# Antibody substitutions against a YD repeat-containing protein

The target is a YD repeat-containing protein from Pseudomonadota.

Target sequence: MSPRFFLSYTGVRLPLQLVEELPEATLRNRNTWFRAEYDAQGALIRVEKIVYGEVEMTHRYTYDSELRLQEAIVTFADEEPQIMRFSEASA

Starting antibody Fv, each chain numbered sequentially: VH: EVKLVESGGGLVQPGGSLKLSCATSGFTFSKYGMYWVRQNSEKRLEWVAFIRYKGRTIFYADIVKGRFTISRDNAKNTLYLQMSRLKSEDTAMYYCTRLGESSPWEDYNSIYLSDWGQGTLVTVSA VL: DIQMTQTTSSLSASLGDRVTISCRASQDIHKYLNWYQQKPDGTVKLLIFYADKLHSGVPSRFSGSGSGTDYSLTISNLEQEDIATYFCQQSLMTPMTFGGGTKLEIL

In silico complex, binder last:
């Protein structure tokens, strides 16, 4: 799946709620943007926050069989990944 | 307390060179991007250059490309601006500034200059 | 480059007044707009980032608003220490650009 690009996100929930989609041709000289990758089912599986052309933060998402968020791995630049796991009990 | 102290300004002839320094304290210098911003005699503020915290990613304003070099020494907590082939239009107060602390959990993605030094004056005059 | 315009270069008001300083961008900057205060001695401080977020330690009488191309800084209950020049600045794109400033005087 081709990556998609966004200006920002909204809200406080994971997976990130990306907003303001950007054409790839408009990314030059933008100070910050987000790069998003989707699986074949259209679920968001990876987000990179780009600051001055370098990856500042990465989110990686894993879903259960009902497409509910099961795990998020958040990595900041040079720091150890933080792993967040979500309960299926909310189903 | 974040402190940024610029030095190295002075009077210089057109075509001359000058090296500015910014001594920093009160934060972990090696984790922050740094900027130079200048203010001319008409009080207009102009971004000059940016250097990322590891020093590999650097951006310059078009008007200074090829003449100015931004660098940093993370061991000495010091930011530098080497200026060459100076022109009268480079006359300005030069400020050292720090990129604001970013939070990945904020619902916005913004860049701002959270801390500024007192400035050092560069005068380019025949 | 994104041009930032502050059409009012100088503003006078009385202690206790409420003033609004305007800033316009040449294109939509999506709230990537900061406000800075420069005191007469040259000291510069960040007041507002992302259009309406108050920087730590800034008095609550300062507030920001706006979207798209039009932004404002509002100062309530003016105090003597608010004598300064106020600059807007966009951070959406490189080069980062500043407005020309609005000098505030208190009568």
């Amino acid at each position: 799946m081709s990556p998609r690009f966004f200006l920002s996100y909204t809200g406080v929930r994971l997976p990130l709620q990306l907003v303001e989609e950007l054409p790839e041709a408009t990314l030059r000289n933008r100070n910050t943007w987000f790069r998003a990758e989707y699986d074949a089912q259209g679920a968001l599986i990876r987000v990179e926050k780009i600051v001055y052309g370098e990856v500042e933060m990465t989110h990686r998402y894993t879903y259960d069989s009902e497409l509910r968020l099961q795990e998020a791995i958040v990595t900041f630049a040079d720091e150890e990944p933080q792993i967040m796991r979500f309960s299926e009990a909310s189903a | 307390e974040v402190k940024l102290v610029e030095s190295g300004g002075g009077l210089v002839q057109p075509g001359g060179s000058l090296k500015l320094s910014c001594a920093t304290s009160g934060f972990t210098f090696s984790k922050y991007g740094m900027y130079w911003v200048r203010q001319n005699s008409e009080k207009r503020l102009e971004w000059v250059a940016f250097i990322r915290y590891k020093g590999r990613t650097i951006f310059y304003a078009d008007i200074v490309k090829g003449r100015f070099t931004i660098s940093r020494d993370n061991a000495k907590n010091t930011l530098y601006l080497q200026m060459s082939r100076l022109k009268s239009e480079d006359t300005a107060m030069y400020y050292c500034t720090r990129l604001g602390e970013s939070s990945p959990w904020e619902d916005y993605n913004s860049i701002y200059l959270s801390d500024w030094g007192q400035g050092t004056l560069v005068t380019v005059s025949a | 480059d994104i041009q930032m315009t502050q059409t009012t270069s100088s503003l006078s008001a009385s202690l206790g007044d409420r003033v609004t300083i305007s800033c316009r961008a040449s294109q939509d900057i999506h709230k990537y707009l900061n406000w800075y205060q420069q005191k007469p001695d040259g000291t510069v401080k960040l007041l507002i980032f992302y259009a309406d977020k108050l920087h730590s330690g800034v008095p609550s009488r300062f507030s920001g608003s706006g979207s798209g191309t039009d932004y404002s800084l509002t100062i309530s209950n003016l105090e003597q220490e608010d004598i300064a020049t106020y600059f807007c600045q966009q951070s959406l794109m490189t080069p980062m650009t500043f407005g020309g400033g609005t000098k505030l005087e208190i009568l």

Every structure and binding effect here is a computed prediction, not a measurement.

## Heavy T to V at position 57 and N to S at position 109; light L to S at position 92

Predicted affinity holds steady, so the parent sequence stays. In CDR-H2, V57 rests against target E54 but lacks threonine's hydrogen-bonding hydroxyl. In CDR-H3, N109 hydrogen-bonds to target T32 and contacts F34, whereas the shorter serine only grazes T32. Light S92 keeps its backbone hydrogen bond to target N31.

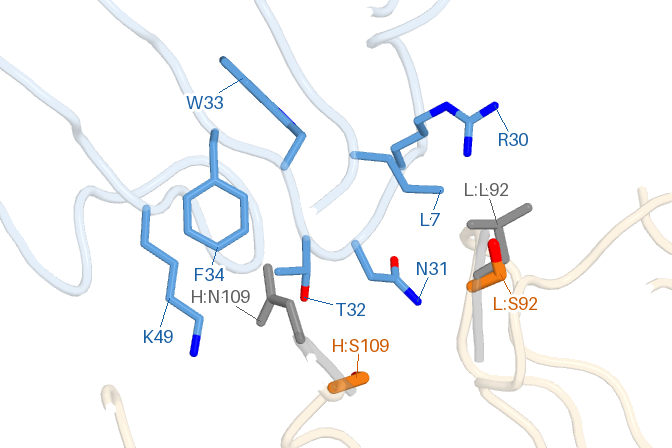
Heavy N to S at position 109 and light L to S at position 92 near target R30, N31 and T32, with old side chains gray, new ones orange and the target blue. These views use one predicted model apiece and draw its polar contacts as dashes; some don't hold up in repeat predictions, and the text doesn't count them.

## Heavy Y to F at position 35, F to W at position 50 and N to H at position 109

This mutant matches the parent sequence in predicted affinity and is not kept. Heavy F35 (CDR-H1) and W50 (CDR-H2) still lie against target Y52, although F35 cannot hydrogen-bond to it. Heavy H109 leaves target T32 and contacts S8 and F34. Preserved aromatic packing may explain the tolerance.

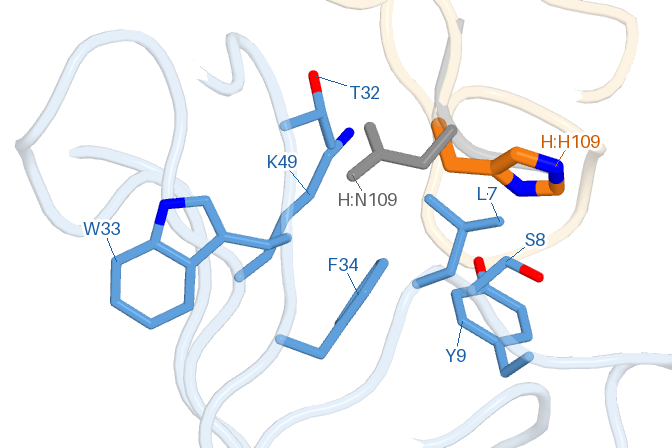
Heavy N to H at position 109, with target S8, T32 and F34.

## Heavy F to W at position 50 and S to Y at position 103; light T to G at position 94

Predicted affinity falls, no reliable binding arrangement emerges, and the mutant is dropped. Heavy W50 was tolerated above, which casts suspicion on the other substitutions. Glycine removes light T94's side-chain hydrogen bond to target N31 and may loosen CDR-L3. Tyrosine adds bulk to CDR-H3 where serine had no lasting contact.

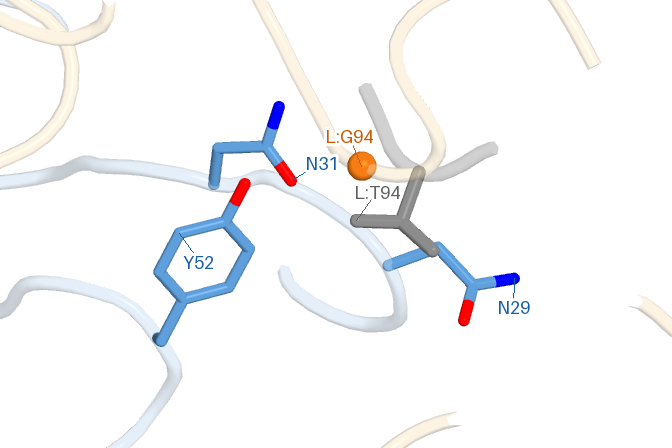
Light T to G at position 94, overlaid on the earlier pose, with target N29, N31 and Y52.

## Heavy R to Y at position 52, K to V at position 54 and N to Y at position 109

The parent sequence stays, as predicted affinity hardly moves. CDR-H2 gives up salt bridges to target E54, E56 and D78, but heavy Y52 packs against target V51 and E54, and heavy V54 against E54 and A77. Heavy Y109 leans on target T32 and K49. New packing may offset the lost polar contacts.

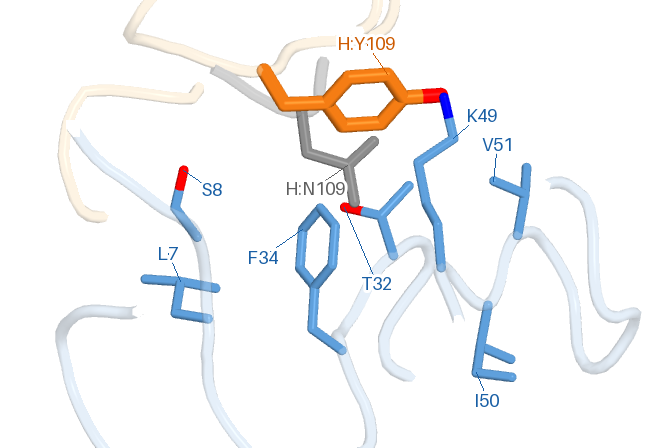
Heavy N to Y at position 109, with target T32, F34 and K49.

## Heavy K to V at position 54 and S to E at position 102; light S to N at position 91

Predicted affinity is level, and nothing carries forward. Heavy V54 loses the salt bridge to target D78, while E102 in CDR-H3 finds no steady partner. Light N91 adds a side-chain hydrogen bond to target N31, possibly compensating.

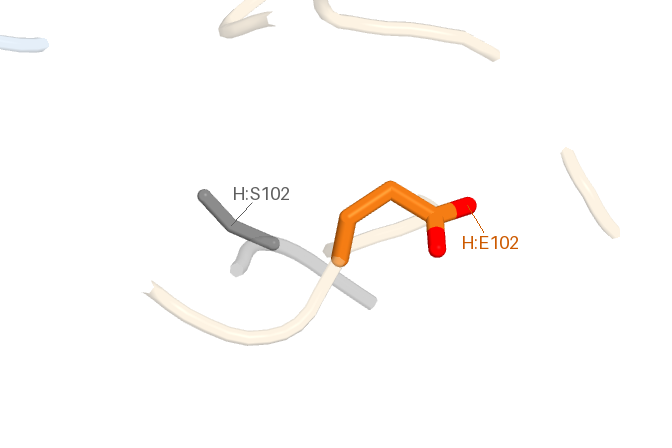
Heavy S to E at position 102, with the old binder overlaid on the new pose and no target residue close enough to draw.

## Light M to L at position 96

There is no real change in predicted affinity, so methionine stays. Either hydrophobic side chain only brushes target N31 and Y52 from this CDR-L3 position.

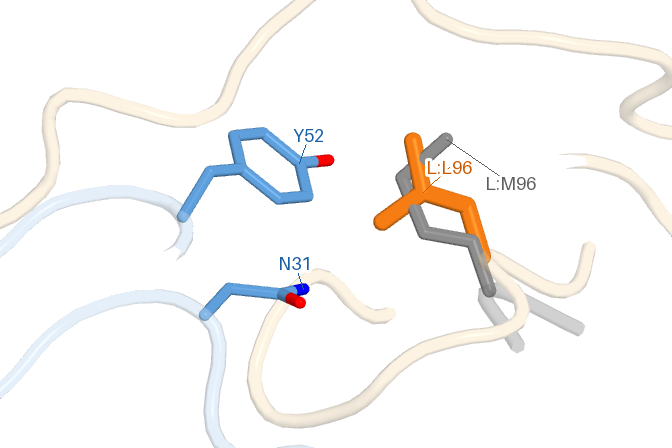
Light M to L at position 96, with target N31 and Y52.

## Light L to D at position 92

Predicted affinity rises, making this mutant the parent sequence. Aspartate keeps the backbone hydrogen bond to target N31 and adds a salt bridge to R30, which leucine cannot offer. Heavy N109 also gains a hydrogen bond to target S8. The substitution earns the credit, plausibly through charge pairing.

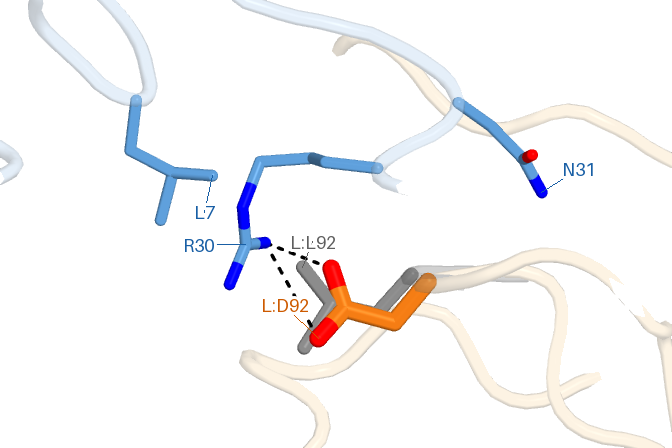
Light L to D at position 92, with target R30 and N31.

## Heavy L to H at position 99 and P to A at position 104; light D to Q at position 92

With predicted affinity about equal, the parent sequence stands. In CDR-H3, H99 stays peripheral to target Y52, and A104 retains contact with target M57 but loses F76. Neutral light Q92 gives up the bridge to target R30, although light M93 now packs there. The bridge therefore seems dispensable in this combination.

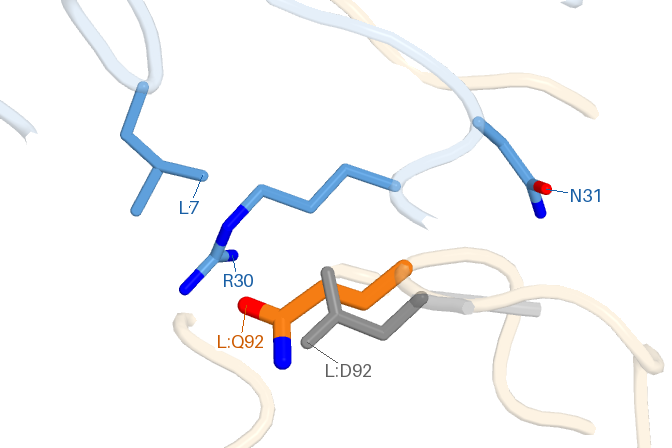
Light D to Q at position 92, with target R30 and N31.

## Heavy R to H at position 52, S to P at position 102 and P to F at position 104

Predicted affinity rises sharply, and all three substitutions carry forward. Where proline packed against target M57 and F76, heavy F104 also reaches Y9, L16 and H59. Filling this largely hydrophobic patch is the likeliest cause, though it is not tested alone. Heavy H52 keeps touching target E54 without arginine's salt bridge. P102 has no steady contact but may stiffen CDR-H3, where E101 now pairs with target K49.

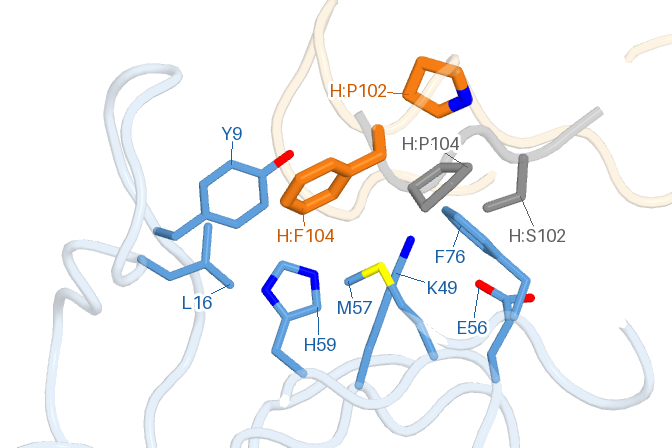
Heavy P to F at position 104 and S to P at position 102, with target Y9, L16, M57, H59 and F76.

## Heavy K to H at position 31 and N to M at position 109; light H to I at position 30

The mutant is discarded after a steep fall in predicted affinity, with no dependable pose to inspect. In the parent sequence, heavy K31 (CDR-H1) pairs with target E79, heavy N109 hydrogen-bonds to S8 and T32, and light H30 (CDR-L1) rests on L7. Position 109 tolerated earlier substitutions, so methionine cannot simply be blamed.

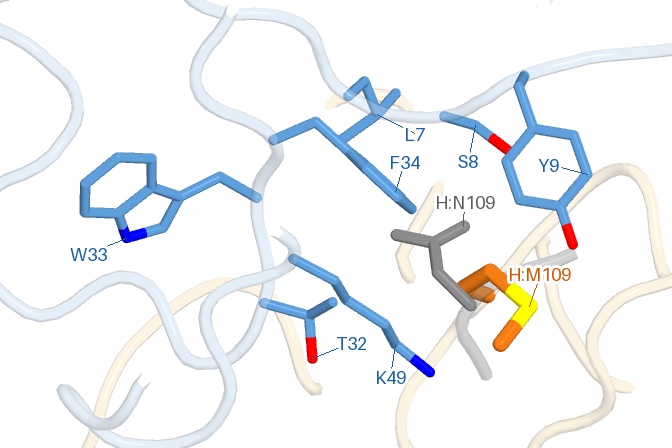
Heavy N to M at position 109, with target S8, T32 and F34.

## Heavy Y to S at position 53, L to V at position 99 and E to D at position 101

Predicted affinity falls a long way, leaving the parent sequence in place. None of the smaller side chains holds a target contact. Heavy Y53 and L99 were marginal anyway, but D101 loses the salt bridge to target K49, perhaps for lack of reach. Heavy F104 also loses its hold on target Y9.

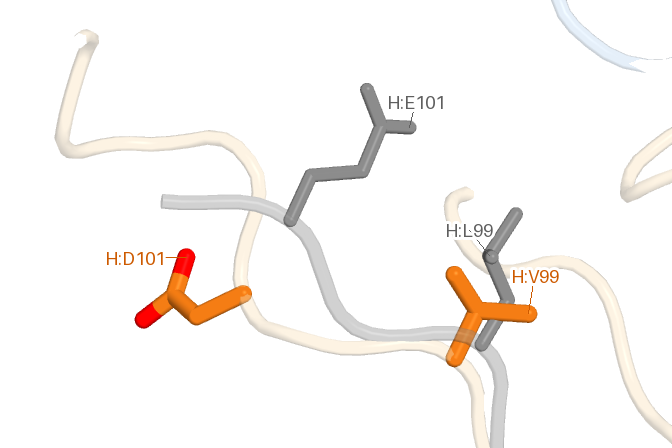
Heavy E to D at position 101 and L to V at position 99, with the old binder overlaid on the new pose and no target residue close enough to draw.

## Heavy T to F at position 57, E to H at position 101 and Y to I at position 108

A large fall in predicted affinity rules this mutant out. Heavy F57 trades the hydrogen bond to target E54 for packing on Y52 and G53. Heavy H101 contacts target E56 and F76 instead of pairing with K49, while position 108 stays marginal. Losing the K49 bridge again may contribute.

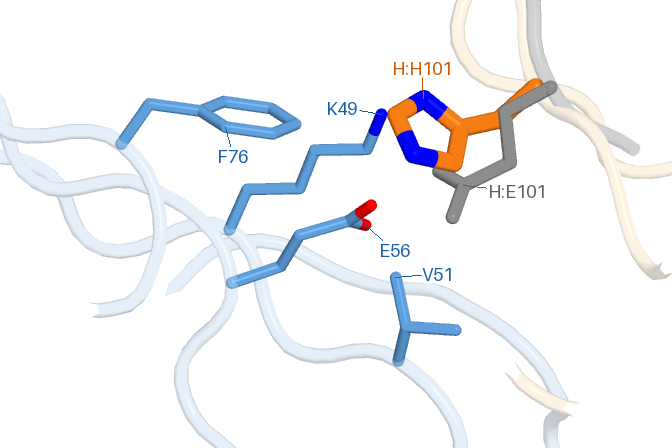
Heavy E to H at position 101, with target K49, E56 and F76.

## Heavy G to D at position 33

Predicted affinity falls, and glycine stays. Neither residue makes a steady target contact from CDR-H1, so contacts do not explain this. Aspartate might strain the loop or be repelled by nearby target E56.

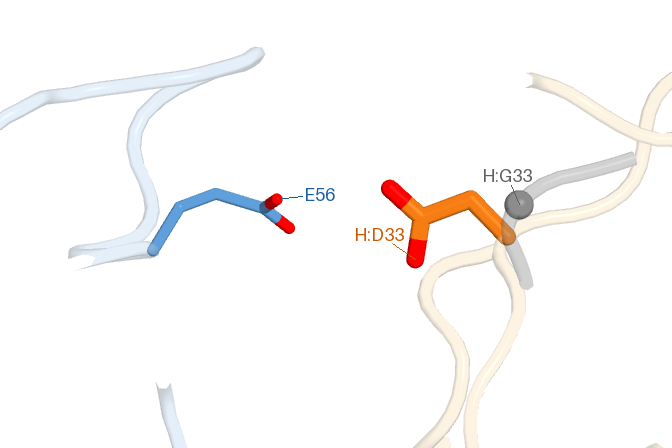
Heavy G to D at position 33, with target E56.

## Heavy F to L at position 104 and I to N at position 111; light M to T at position 93

This mutant is set aside, its predicted affinity falling heavily. Heavy L104 contacts target L14 and H59, losing most of the aromatic ring's patch. Polar N111 in CDR-H3 only skims target N31 and Y52, where isoleucine packed. Light T93 still meets target N29. Reduced packing probably hurts, and the bridge to target K49 disappears too.

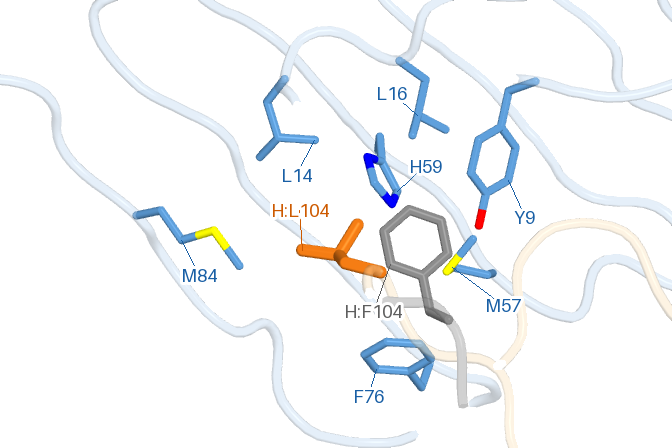
Heavy F to L at position 104, with target Y9, L14, L16, M57, H59 and F76.

## Heavy Y to R at position 53, D to E at position 107 and Y to R at position 108

Predicted affinity rises, and this becomes the parent sequence. Where tyrosine made only glancing contact, heavy R53 forms salt bridges with target E56 and D78. In CDR-H3, the longer E107 hydrogen-bonds to target G11's backbone, and R108 takes over the backbone bond to Y9. Heavy H52 and R56 also engage target E56 and E54, respectively. Better charge matching is plausible, but no substitution is isolated.

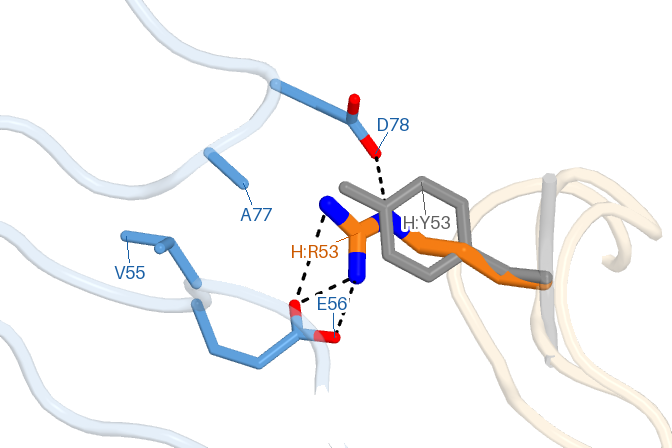
Heavy Y to R at position 53, with target E56, A77 and D78.

## Heavy R to S at position 53, R to M at position 56 and I to M at position 111

Predicted affinity falls markedly, so the parent sequence is retained. Neutral S53 and M56 remove CDR-H2's arginine bridges to target E54, E56 and D78, and heavy E101 loses K49. Heavy M111 keeps isoleucine's packing and adds target V51, making the lost charges the stronger suspects.

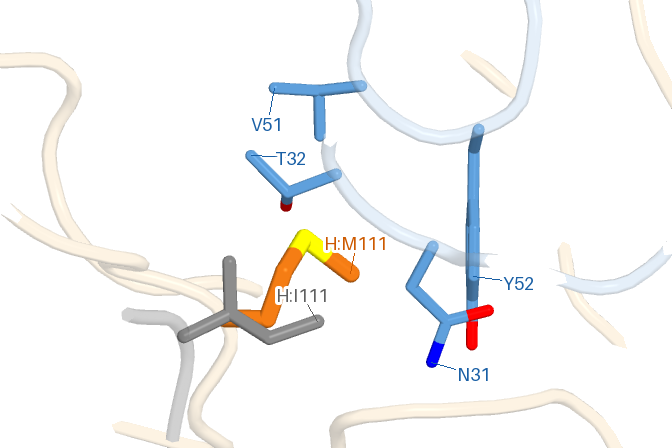
Heavy I to M at position 111, with target N31, V51 and Y52.

## Heavy F to D at position 50 and S to Y at position 103; light Y to W at position 32

The mutant is dropped, as predicted affinity falls drastically and its placement is uncertain. Aspartate puts a charge where heavy F50 packed against target Y52, and tryptophan enlarges CDR-L1's contact residue for target L7. Both mutants carrying heavy Y103 lack a reliable pose, which is suggestive but inconclusive.

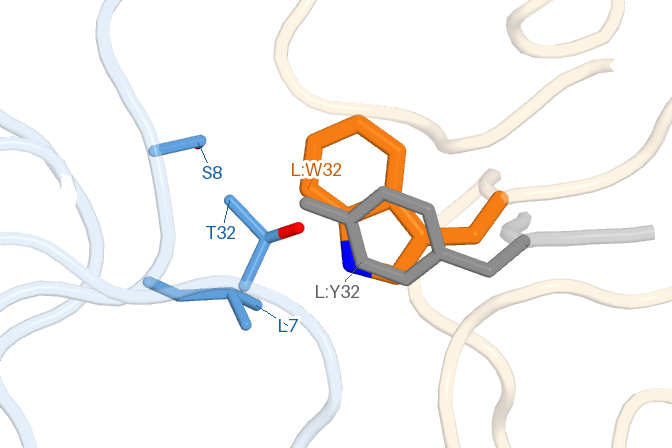
Light Y to W at position 32, with target L7, S8 and T32.

## What the predictions favor

The best design has far higher predicted affinity than the start and a confidently modelled interface. It carries light D92 and heavy H52, R53, P102, F104, E107 and R108.

Final sequence: VH: EVKLVESGGGLVQPGGSLKLSCATSGFTFSKYGMYWVRQNSEKRLEWVAFIHRKGRTIFYADIVKGRFTISRDNAKNTLYLQMSRLKSEDTAMYYCTRLGEPSFWEERNSIYLSDWGQGTLVTVSA VL: DIQMTQTTSSLSASLGDRVTISCRASQDIHKYLNWYQQKPDGTVKLLIFYADKLHSGVPSRFSGSGSGTDYSLTISNLEQEDIATYFCQQSDMTPMTFGGGTKLEIL

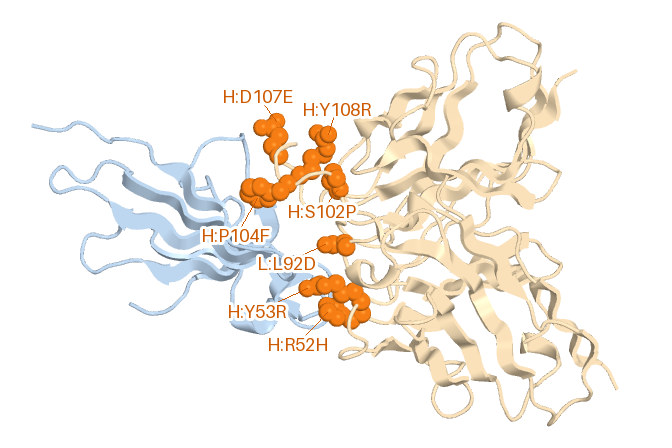
The final complex, with the target pale blue, the binder pale orange and substituted side chains as orange spheres.

The predictions favor an aromatic ring at heavy 104 against target Y9, L16, M57, H59 and F76. Around target Y52, they favor aromatics at heavy 35, 50 and 59, with a hydrophobic side chain at 111.

Charges should complement the target: arginines at heavy 53 and 56 for E54, E56 and D78, glutamate at heavy 101 for K49, and aspartate at light 92 for R30. Light 91, 92 and 94 hold target N31 largely through their backbone.

Avoid aspartate at heavy 33. With less certainty, since these substitutions came in combinations, avoid tyrosine at heavy 103, aspartate at heavy 50, glycine at light 94, and stripping CDR-H2 of its arginines or heavy 101 of its glutamate.